# Computational notebook: a minibinder against the FCD domain-containing protein of *Paenibacillus foliorum*

Target, FCD domain-containing protein: MFVTPMSLKDLNELFELCIHLETLVVEKAATLIPEQELLQIKERMDSFSKVKPVSDSEFLQYVFEMNELLHGVTLQYCGNDMLQNVVCGFIERIQSYLVFLQKNMNIDHSQLEWEENAQILHHLMQGNVQEASRALRLHLQNSLERTKIYFHEAFLFCD

Starting minibinder: DLIEFAEFMLQQMKNFLDLYPDLMSEEELKEFNDIRDQAKDLMKKVASSGSSSVSPEEFYERFFKIAQQYFKLKRRVLRKALQ

A model of the two together, with the target as the first chain:
């Protein structure tokens, strides 16, 4: 077993903080995001749907881009620079975990990630702040559970 | 298999550059390339694998920090793009 900077305890704590703080980010940002920026994200996502990915790797790339664009826009418009910086730091650490867990990532789970982010975007575009916040919370809870499966398979099960 | 982690991140970095070829300023691109070079240098030390120069623990620690640098740069660059 490797001695690593990664731990399941750290992962759980990161997501716990992200769930609360990013929910706050969305609630603060939801009415402030220019409609044009939401439309640009939607158009980008729709272009991926029309291209039909050739491989699982290509689809995973689209999922990663959607996550970056969607989370980025809410952070940009949350109106609190300290909140933005703190949440960005947690997200960057979670993304670093995913680099090490990539071999265990599941394409079916990537489809769920896509659908969850599409729901968040839909509610933001409709101006439904509470529904966007709820969709984000559910997404982060589901993402934690999926990432724990990858962690278990990578470090606790596969040996 | 340590090399596989670095290859995945390098592929993600390539994909980002391909999706956004004109997004990064000259300064940001220099930072991007430095991060990429750090990852490649770490891979080179592991690929010389009869070597005792980098333990698995040291590899994970160094690579985790390199990955964090990349995602920090990526976030900063993408945040500007949504202006």
């Amino acid at each position: 077993m490797f001695v690593t900077p990664m731990s399941l305890k750290d992962l759980n704590e990161l997501f716990e903080l992200c769930i609360h703080l990013e929910t706050l980010v969305v609630e603060k940002a939801a009415t402030l995001i220019p409609e044009q920026e939401l439309l640009q994200i939607k158009e980008r996502m729709d272009s991926f749907s029309k291209v039909k990915p050739v491989s699982d790797s290509e689809f995973l790339q689209y999922v990663f881009e959607m996550n970056e664009l969607l989370h980025g826009v809410t952070l940009q418009y949350c109106g609190n620079d300290m909140l933005q910086n703190v949440v960005c730091g947690f997200i960057e650490r979670i993304q670093s975990y995913l680099v090490f867990l990539q071999k265990n990532m599941n394409i079916d789970h990537s489809q769920l990630e896509w659908e969850e982010n599409a729901q968040i975007l839909h509610h933001l575009m409709q101006g439904n702040v509470q529904e966007a916040s709820r969709a984000l919370r559910l997404h982060l809870q589901n993402s934690l559970e999926r990432t724990k499966i990858y962690f278990h398979e990578a470090f606790l099960f596969c040996d | 298999d340590l090399i596989e982690f670095a290859e995945f991140m390098l592929q993600q970095m390539k994909n980002f550059l391909d999706l956004y070829p004109d997004l990064m300023s000259e300064e940001e691109l220099k930072e991007f390339n430095d991060i990429r070079d750090q990852a490649k240098d770490l891979m080179k030390k592991v690929a010389s694998s009869g070597s005792s120069s980098v333990s698995p623990e040291e590899f994970y620690e160094r690579f985790f920090k390199i990955a964090q640098q990349y995602f920090k740069l990526k976030r900063r660059v993408l945040r500007k793009a949504l202006q």

All structures and all effects on binding reported here were computed by a structure prediction model; none was measured in a laboratory.

## 1. Q83H

The first variant replaced Gln83, in the loop at the binder's C-terminal end, with histidine. The model gave the starting design no reliable placement on the target, so Gln83 had no contacts that could be trusted.

The variant was predicted to bind about as tightly as the starting design, which remained the working design. His83 was modelled in a hydrogen bond with target Gln76. Both side chains are polar, and one polar contact at the chain's end probably adds little.

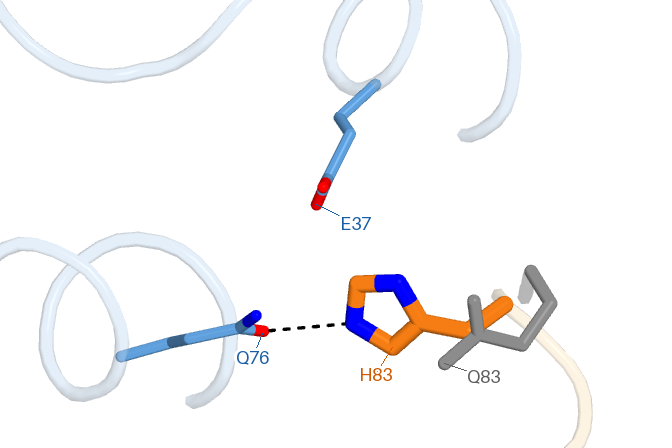
Close-up of Q83H, with the old binder laid onto the new pose: old side chain gray, new one orange, and target residues, including Glu37 and Gln76, blue. Only one of the repeated predictions is pictured each time, with dashes for its possible hydrogen bonds; the description keeps to bonds found in a majority of the models.

## 2. R75I and L82F

Two substitutions were made on helix 3 of the binder. R75I exchanged a long, positively charged side chain for a nonpolar one, and L82F exchanged a leucine for a larger aromatic. Neither original residue had a dependable contact, because the working design still lacked a trustworthy placement.

The pair was inferior by the score, and the working design was kept. The variant had no reliable placement either, so contacts cannot explain the decline, and the two effects cannot be separated.

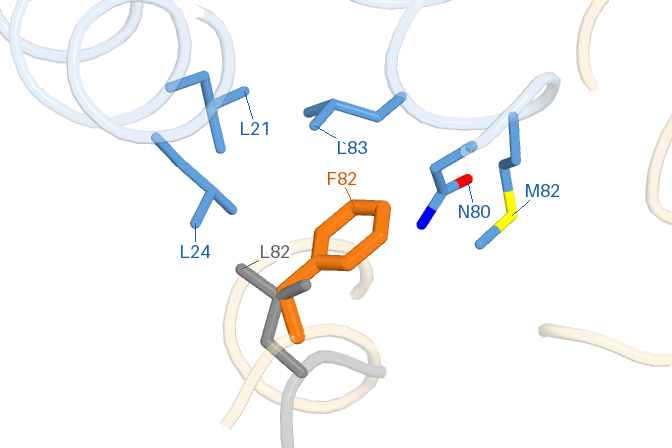
Close-up of L82F, with the old binder laid onto the new pose and target residues Leu21, Leu24, Asn80, Met82 and Leu83 drawn.

## 3. Y60S and L78I

Both substitutions again fell on helix 3. Y60S removed an aromatic ring and left a small polar side chain, while L78I exchanged one nonpolar side chain for another of the same size. No contacts could be assigned to Tyr60 or Leu78 beforehand.

Predicted binding was essentially unchanged, and the variant was not carried forward. It too lacked a reliable placement, so the result says little about what either position does at an interface.

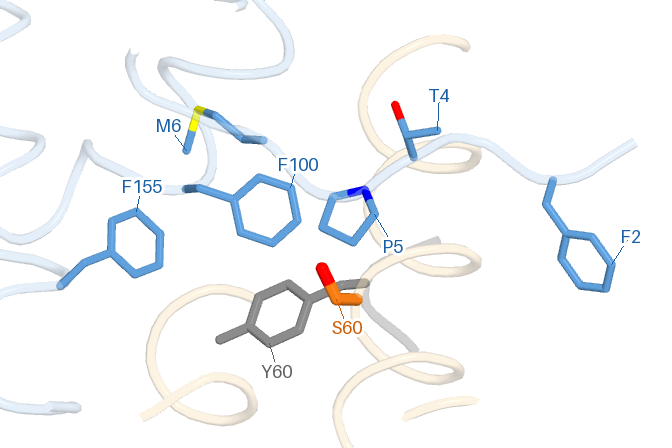
Close-up of Y60S, with target residues Phe2, Thr4, Pro5, Met6, Phe100 and Phe155 drawn.

## 4. F5Y and Q68K

F5Y added a hydroxyl to an aromatic side chain on helix 1. Q68K put a positive charge in place of a neutral polar group on helix 3. The contacts of Phe5 and Gln68 were still unknown.

By the score, this variant was level with the working design, which stayed in place. Neither new residue had a dependable contact, and the model offers no structural reason for the result.

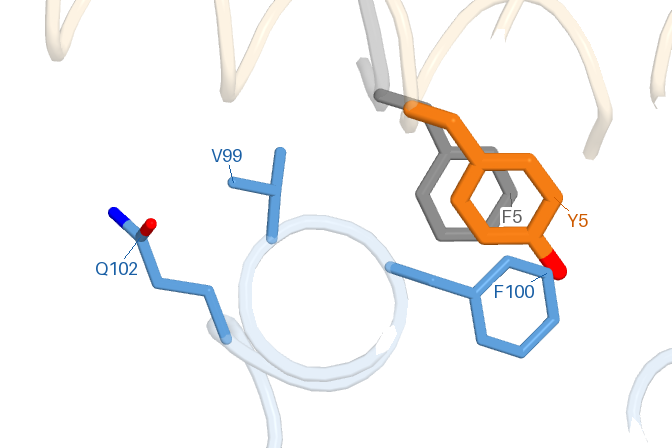
Close-up of F5Y, with target residues Val99, Phe100 and Gln102 drawn.

## 5. F64L

This single substitution, on helix 3, replaced the binder's Phe64 with the smaller leucine. As before, the old residue had no trustworthy contacts.

The variant was predicted to improve binding, and it became the working design. Leu64 was now confidently modelled against target Ser96, Tyr97 and Phe100. A smaller nonpolar side chain may fit this surface more easily than a bulky ring, though without a reliable earlier placement the two cannot be compared directly.

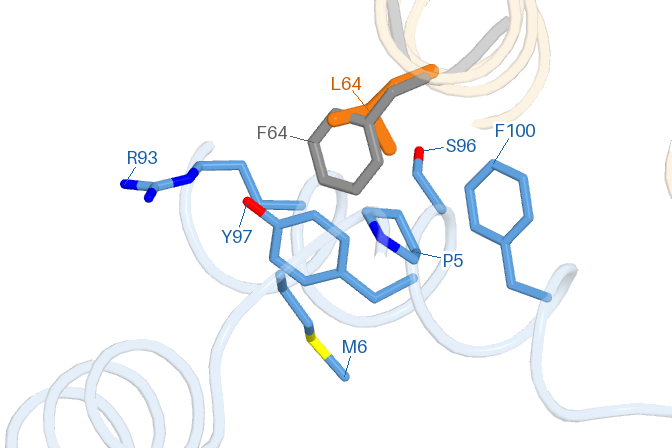
Close-up of F64L, with target residues Pro5, Met6, Arg93, Ser96, Tyr97 and Phe100 drawn.

## 6. E4F

Glu4, on helix 1, lay against target Lys103 and formed a salt bridge with it. The substitution put a nonpolar aromatic in its place.

It was predicted to impair binding, so the working design was retained. Phe4 held no lasting contact with the target, and a salt bridge between binder Arg75 and target Glu68 also disappeared. The likeliest reason is charge: phenylalanine cannot pair with Lys103 as glutamate does.

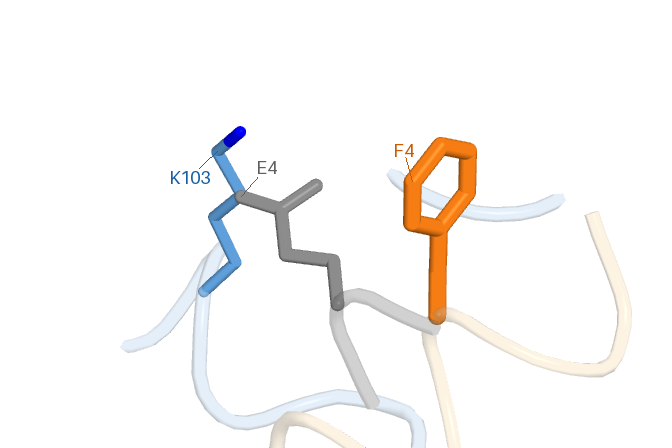
Close-up of E4F, with target residue Lys103 drawn.

## 7. F71H

Phe71, on helix 3, rested against target Gln95, Ser96 and Val99. Histidine kept a ring there but made it smaller and more polar.

The variant was predicted to bind far more weakly and was dropped. The confident placement was lost, leaving no new contacts to read. Histidine's polarity probably suits this partly nonpolar contact poorly.

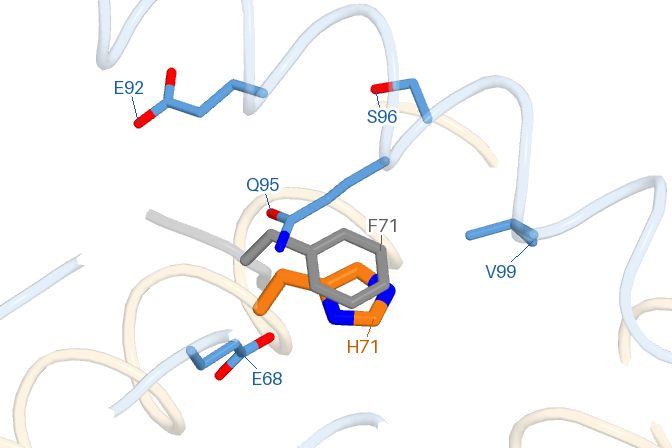
Close-up of F71H, with target residues Glu68, Glu92, Gln95, Ser96 and Val99 drawn.

## 8. E4W and L82M

Glu4 was changed again, this time to tryptophan, while it still held its salt bridge with target Lys103. The accompanying substitution, L82M, altered a helix 3 leucine that lay against target Ile41 and Leu69.

Together they were predicted to diminish binding severely, and the working design stood. No reliable placement remained. Tryptophan, like phenylalanine in E4F, removes the negative charge facing Lys103, which may account for part of the loss. The share due to L82M is unknown.

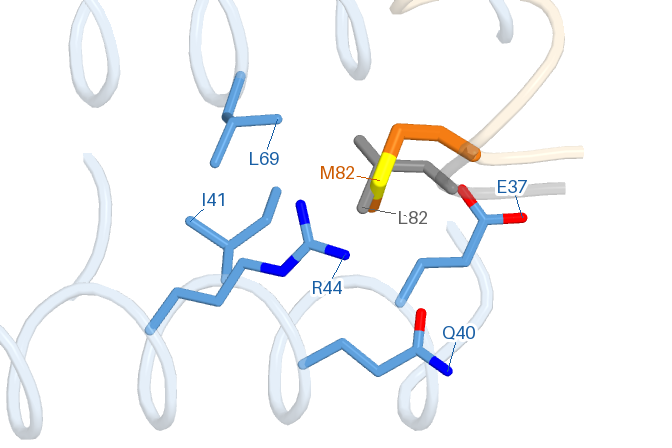
Close-up of L82M, with target residues Glu37, Gln40, Ile41, Arg44 and Leu69 drawn.

## 9. E57A and Y60L

Both residues sat on helix 3, near the target's N-terminal loop. Glu57 lay against Val3. The side chain of Tyr60 formed a hydrogen bond to the backbone of Val3 and also touched Thr4, Pro5 and Phe100. The variant shortened the first to alanine and made the second leucine.

It was far inferior by the score and was not adopted. The confident placement vanished. Leucine cannot supply tyrosine's hydrogen bond, a plausible contributor, but the pair does not show which substitution did the damage.

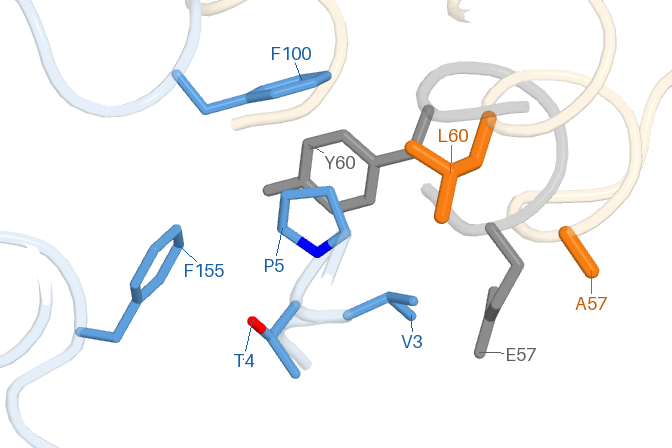
Close-up of Y60L and E57A, with target residues Val3, Thr4, Pro5, Phe100 and Phe155 drawn.

## 10. L19K and S53K

Leu19, near the end of helix 1, lay against target Phe48. Ser53, in a loop, had no stable contact. Both became lysine.

This variant was predicted to bind more tightly than its parent and became the working design. Lys19 formed a salt bridge with target Glu65, while Lys53 remained without a stable contact. Elsewhere, Tyr20 gained a hydrogen bond to target Arg44 and Gln68 a contact with target Arg93, whereas Gln12, Asn15 and Arg75 each lost a contact. The new charge pairing at position 19 is the clearest candidate for the gain, but S53K was not tested separately.

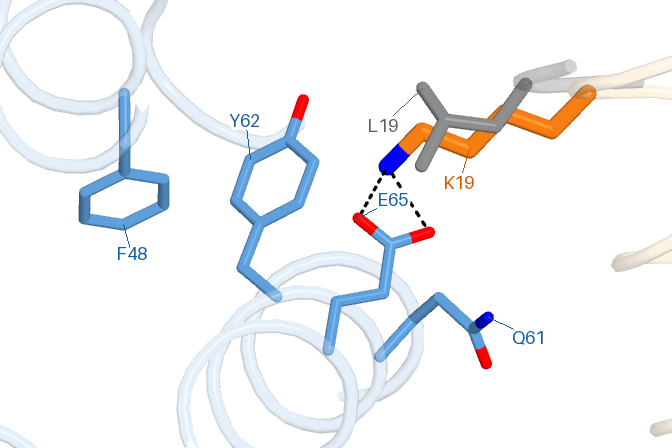
Close-up of L19K, with target residues Phe48, Gln61, Tyr62 and Glu65 drawn.

## 11. F5S and A6I

These neighbors sit on helix 1. Phe5 lay against target Phe100, and Ala6 had no stable contact. The substitutions made position 5 small and polar and position 6 larger and nonpolar.

The pair was predicted to boost binding, and it was carried forward. Ser5 still touched Phe100, and Ile6 still had no stable contact. Around them, Leu2 and Phe59 of the binder now reached Phe100, and Tyr60 reached Met6 while giving up Val3 and Thr4. The smaller serine may have left room for this rearrangement, though the separate effects remain unknown.

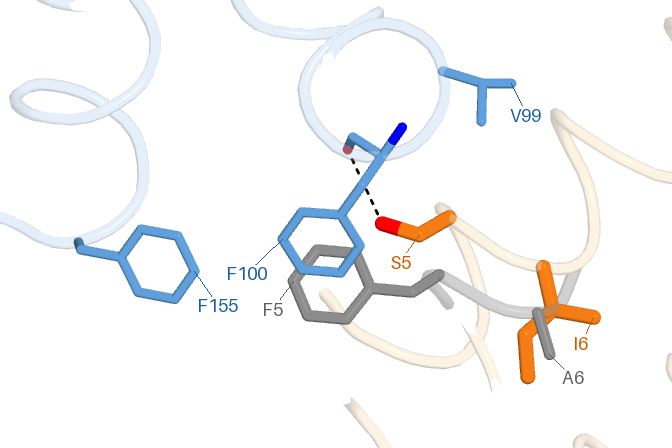
Close-up of F5S and A6I, with target residues Val99, Phe100 and Phe155 drawn.

## 12. K74Q

Lys74, on helix 3, made only slight contact with target Glu68. Glutamine kept the position polar but removed its positive charge.

By the score the variant was inferior, and the working design was left as it was. Gln74 only grazed target Phe64. Phe8 of the binder gained contacts with target Asp56, Ser57 and Leu60, but Tyr20 lost its hydrogen bond to Arg44, and Phe59 and Tyr60 lost contacts with Phe100 and Phe155 respectively. Losing a positive charge near Glu68 may have contributed, although that contact was weak to begin with.

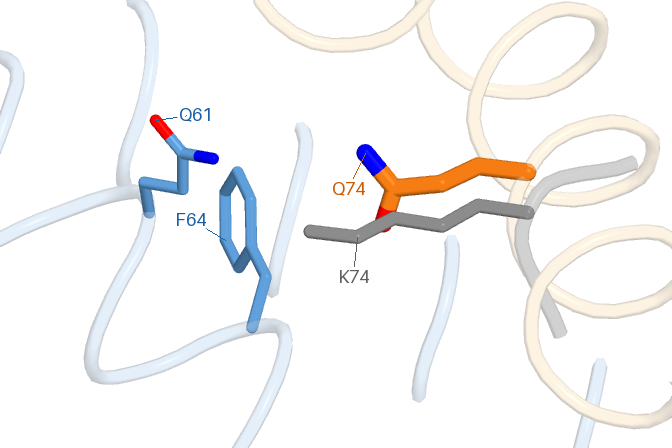
Close-up of K74Q, with target residues Gln61 and Phe64 drawn.

## 13. N15T and A81V

Asn15, on helix 1, made marginal contact with target Gln61. Ala81, on helix 3, did the same with Gln40 and Arg44. Threonine and valine replaced them.

The variant was predicted to improve binding and became the working design. Thr15 settled against Gln61, and Val81 against Arg44 and Leu69. Valine's larger nonpolar side chain probably covers more of the target than alanine could, but the two substitutions were not separated.

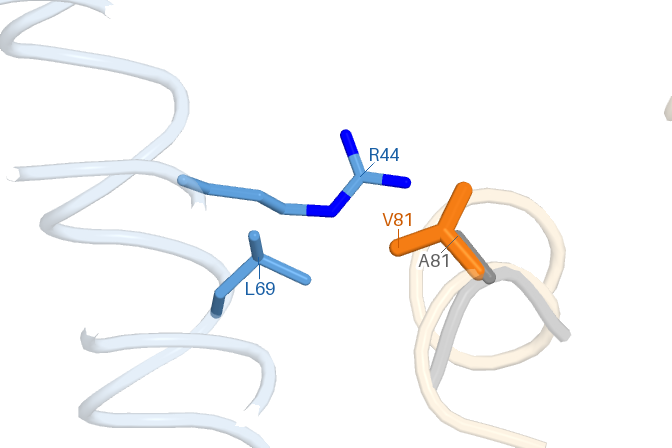
Close-up of A81V, with target residues Arg44 and Leu69 drawn.

## 14. Y60M and F71Y

Tyr60 now touched target Pro5, Met6, Phe100 and Phe155. Phe71 touched Glu92, Gln95, Ser96 and Val99. One substitution replaced an aromatic with a flexible nonpolar chain; the other added a hydroxyl to an aromatic.

A large drop in binding was predicted, and the working design was kept. Met60 met only Val3 and Phe100. Tyr71 gained a hydrogen bond to target Glu68 but lost Ser96 and Val99. The Glu4 salt bridge with Lys103 and a hydrogen bond from Ser5 to the backbone of Phe100 also went. The added polar group at position 71 may be at fault, but this pair alone cannot assign the loss.

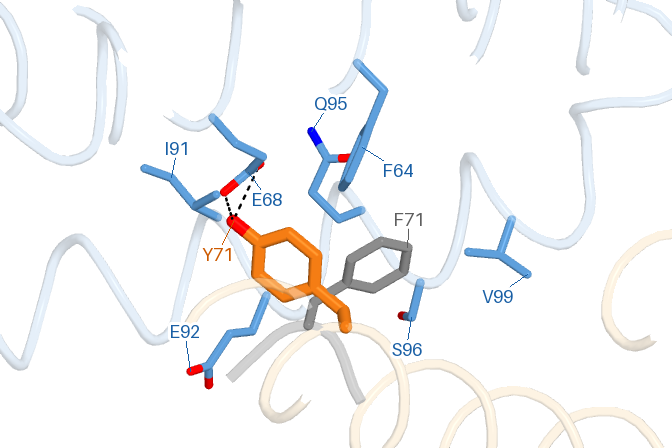
Close-up of F71Y, with target residues Phe64, Glu68, Ile91, Glu92, Gln95, Ser96 and Val99 drawn.

## 15. S5R and F63N

By this stage Ser5 both touched target Phe100 and hydrogen-bonded to its backbone. Phe63, on helix 3, lay against Met6, Val99 and Phe100. The variant introduced a long charged side chain at position 5 and a small polar one at position 63.

It was predicted to bind far more weakly and was rejected. No confident placement survived. Asparagine is a poor match for the nonpolar residues that Phe63 had covered, though S5R may have contributed as well.

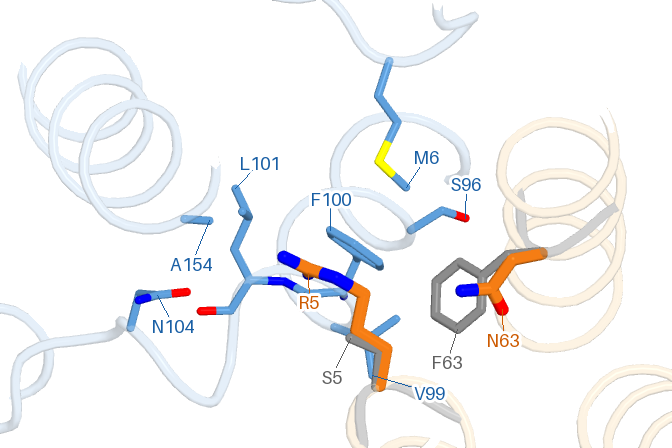
Close-up of S5R and F63N, with the variant laid onto the earlier design's pose and target residues Met6, Ser96, Val99, Phe100, Leu101, Asn104 and Ala154 drawn.

## 16. F71Y

Here F71Y was made alone, from the same working design. Phe71 again began against target Glu92, Gln95, Ser96 and Val99.

Predicted binding was greatly diminished, and the working design did not change. Tyr71 formed a hydrogen bond with Glu68 and touched Ile91, Glu92 and Gln95, but no longer Ser96 or Val99. Contacts from Leu2, Glu4 and Ser5 were lost too. This substitution was therefore enough by itself for a large predicted loss. The added hydroxyl probably favors polar Glu68 at the expense of the original contact.

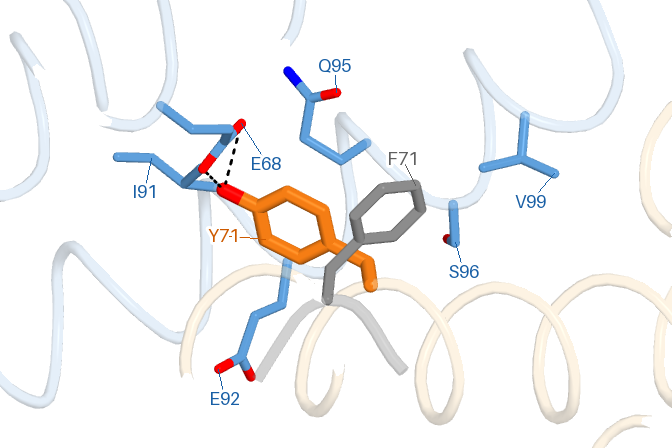
Close-up of F71Y alone, with target residues Glu68, Ile91, Glu92, Gln95, Ser96 and Val99 drawn.

## 17. P56L

Pro56, at the start of helix 3, had no stable contact with the target. Leucine offered a longer nonpolar side chain.

The score barely distinguished the variant from the working design, which was retained. Leu56 did reach target Val3, as did Lys53 and Tyr60. In exchange, Ser5 lost its hydrogen bond to the backbone of Phe100, Phe59 lost Phe100 and Tyr60 lost Met6. The gains and losses may roughly cancel.

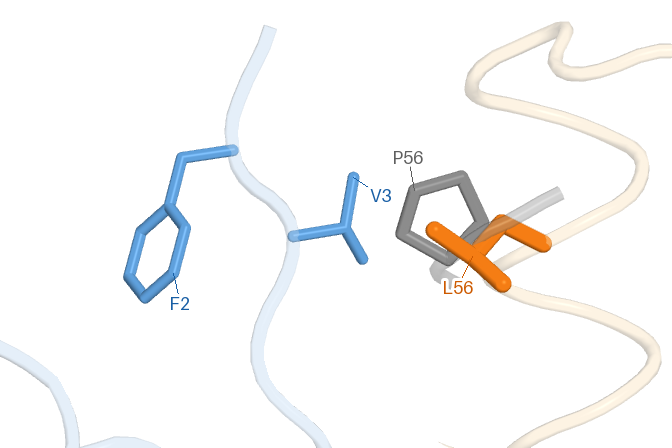
Close-up of P56L, with target residues Phe2 and Val3 drawn.

## 18. F63R and L82K

Phe63 still covered target Met6, Val99 and Phe100, while Leu82 lay against Glu37, Ile41 and Leu69. Both nonpolar residues on helix 3 were exchanged for long, positively charged ones.

The variant was far inferior by the score, and the working design stood. Its confident placement was lost. Placing charge against largely nonpolar neighbors is a likely cause, but the two positions cannot be ranked.

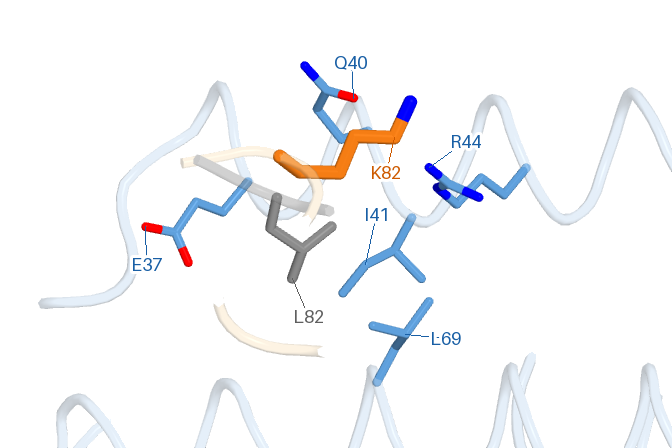
Close-up of L82K, with the variant laid onto the earlier design's pose and target residues Glu37, Gln40, Ile41, Arg44 and Leu69 drawn.

## The final design

The working design after A81V and N15T remained the overall best. It also carries F64L, L19K, S53K, F5S and A6I, and it was predicted to bind far more tightly than the starting design.

Final minibinder: DLIESIEFMLQQMKTFLDKYPDLMSEEELKEFNDIRDQAKDLMKKVASSGSSKVSPEEFYERFLKIAQQYFKLKRRVLRKVLQ

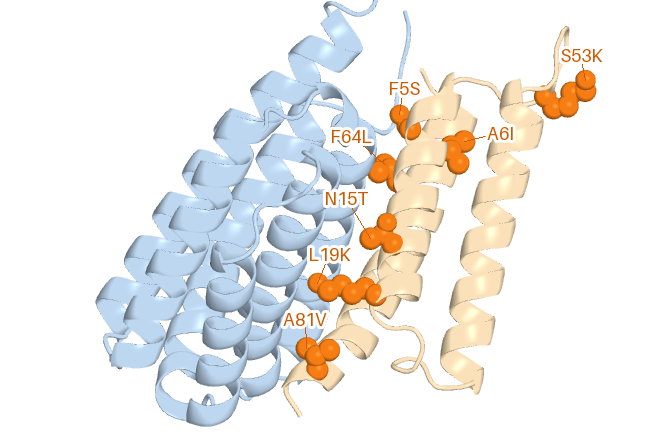
The whole final complex, with the target pale blue, the binder pale orange, and side chains that differ from the start shown as orange spheres.

## What this target wants from a binder

The predictions favor a nonpolar strip along the binder's helix 3. Phe71 is the clearest case: histidine and tyrosine were both predicted to be far worse, so a purely nonpolar aromatic looks best against target Ser96 and Val99. Phe63, facing Met6, Val99 and Phe100, also appears to need a nonpolar side chain, although both polar replacements were tested alongside other substitutions. Leucine is favored at 64. At 82 it is the best residue tried, but no variant isolated it from a partner once a confident placement existed.

Tyr60 belongs near the target's N-terminal loop and Phe100. Leucine and methionine there accompanied large predicted losses, always in company. At position 5, a small serine fits beside Phe100.

Charge matters around this strip. Keep a negative side chain at 4 for target Lys103, and favor a positive one at 19 for Glu65. Lysine at 74 was preferred to glutamine, though its contact was slight. Modest nonpolar bulk at 81 appears useful against Arg44 and Leu69.

Avoid polar or charged groups within the nonpolar strip, and do not assume that a new contact means a gain: Tyr71 won a hydrogen bond and P56L reached Val3, yet neither was predicted to improve binding.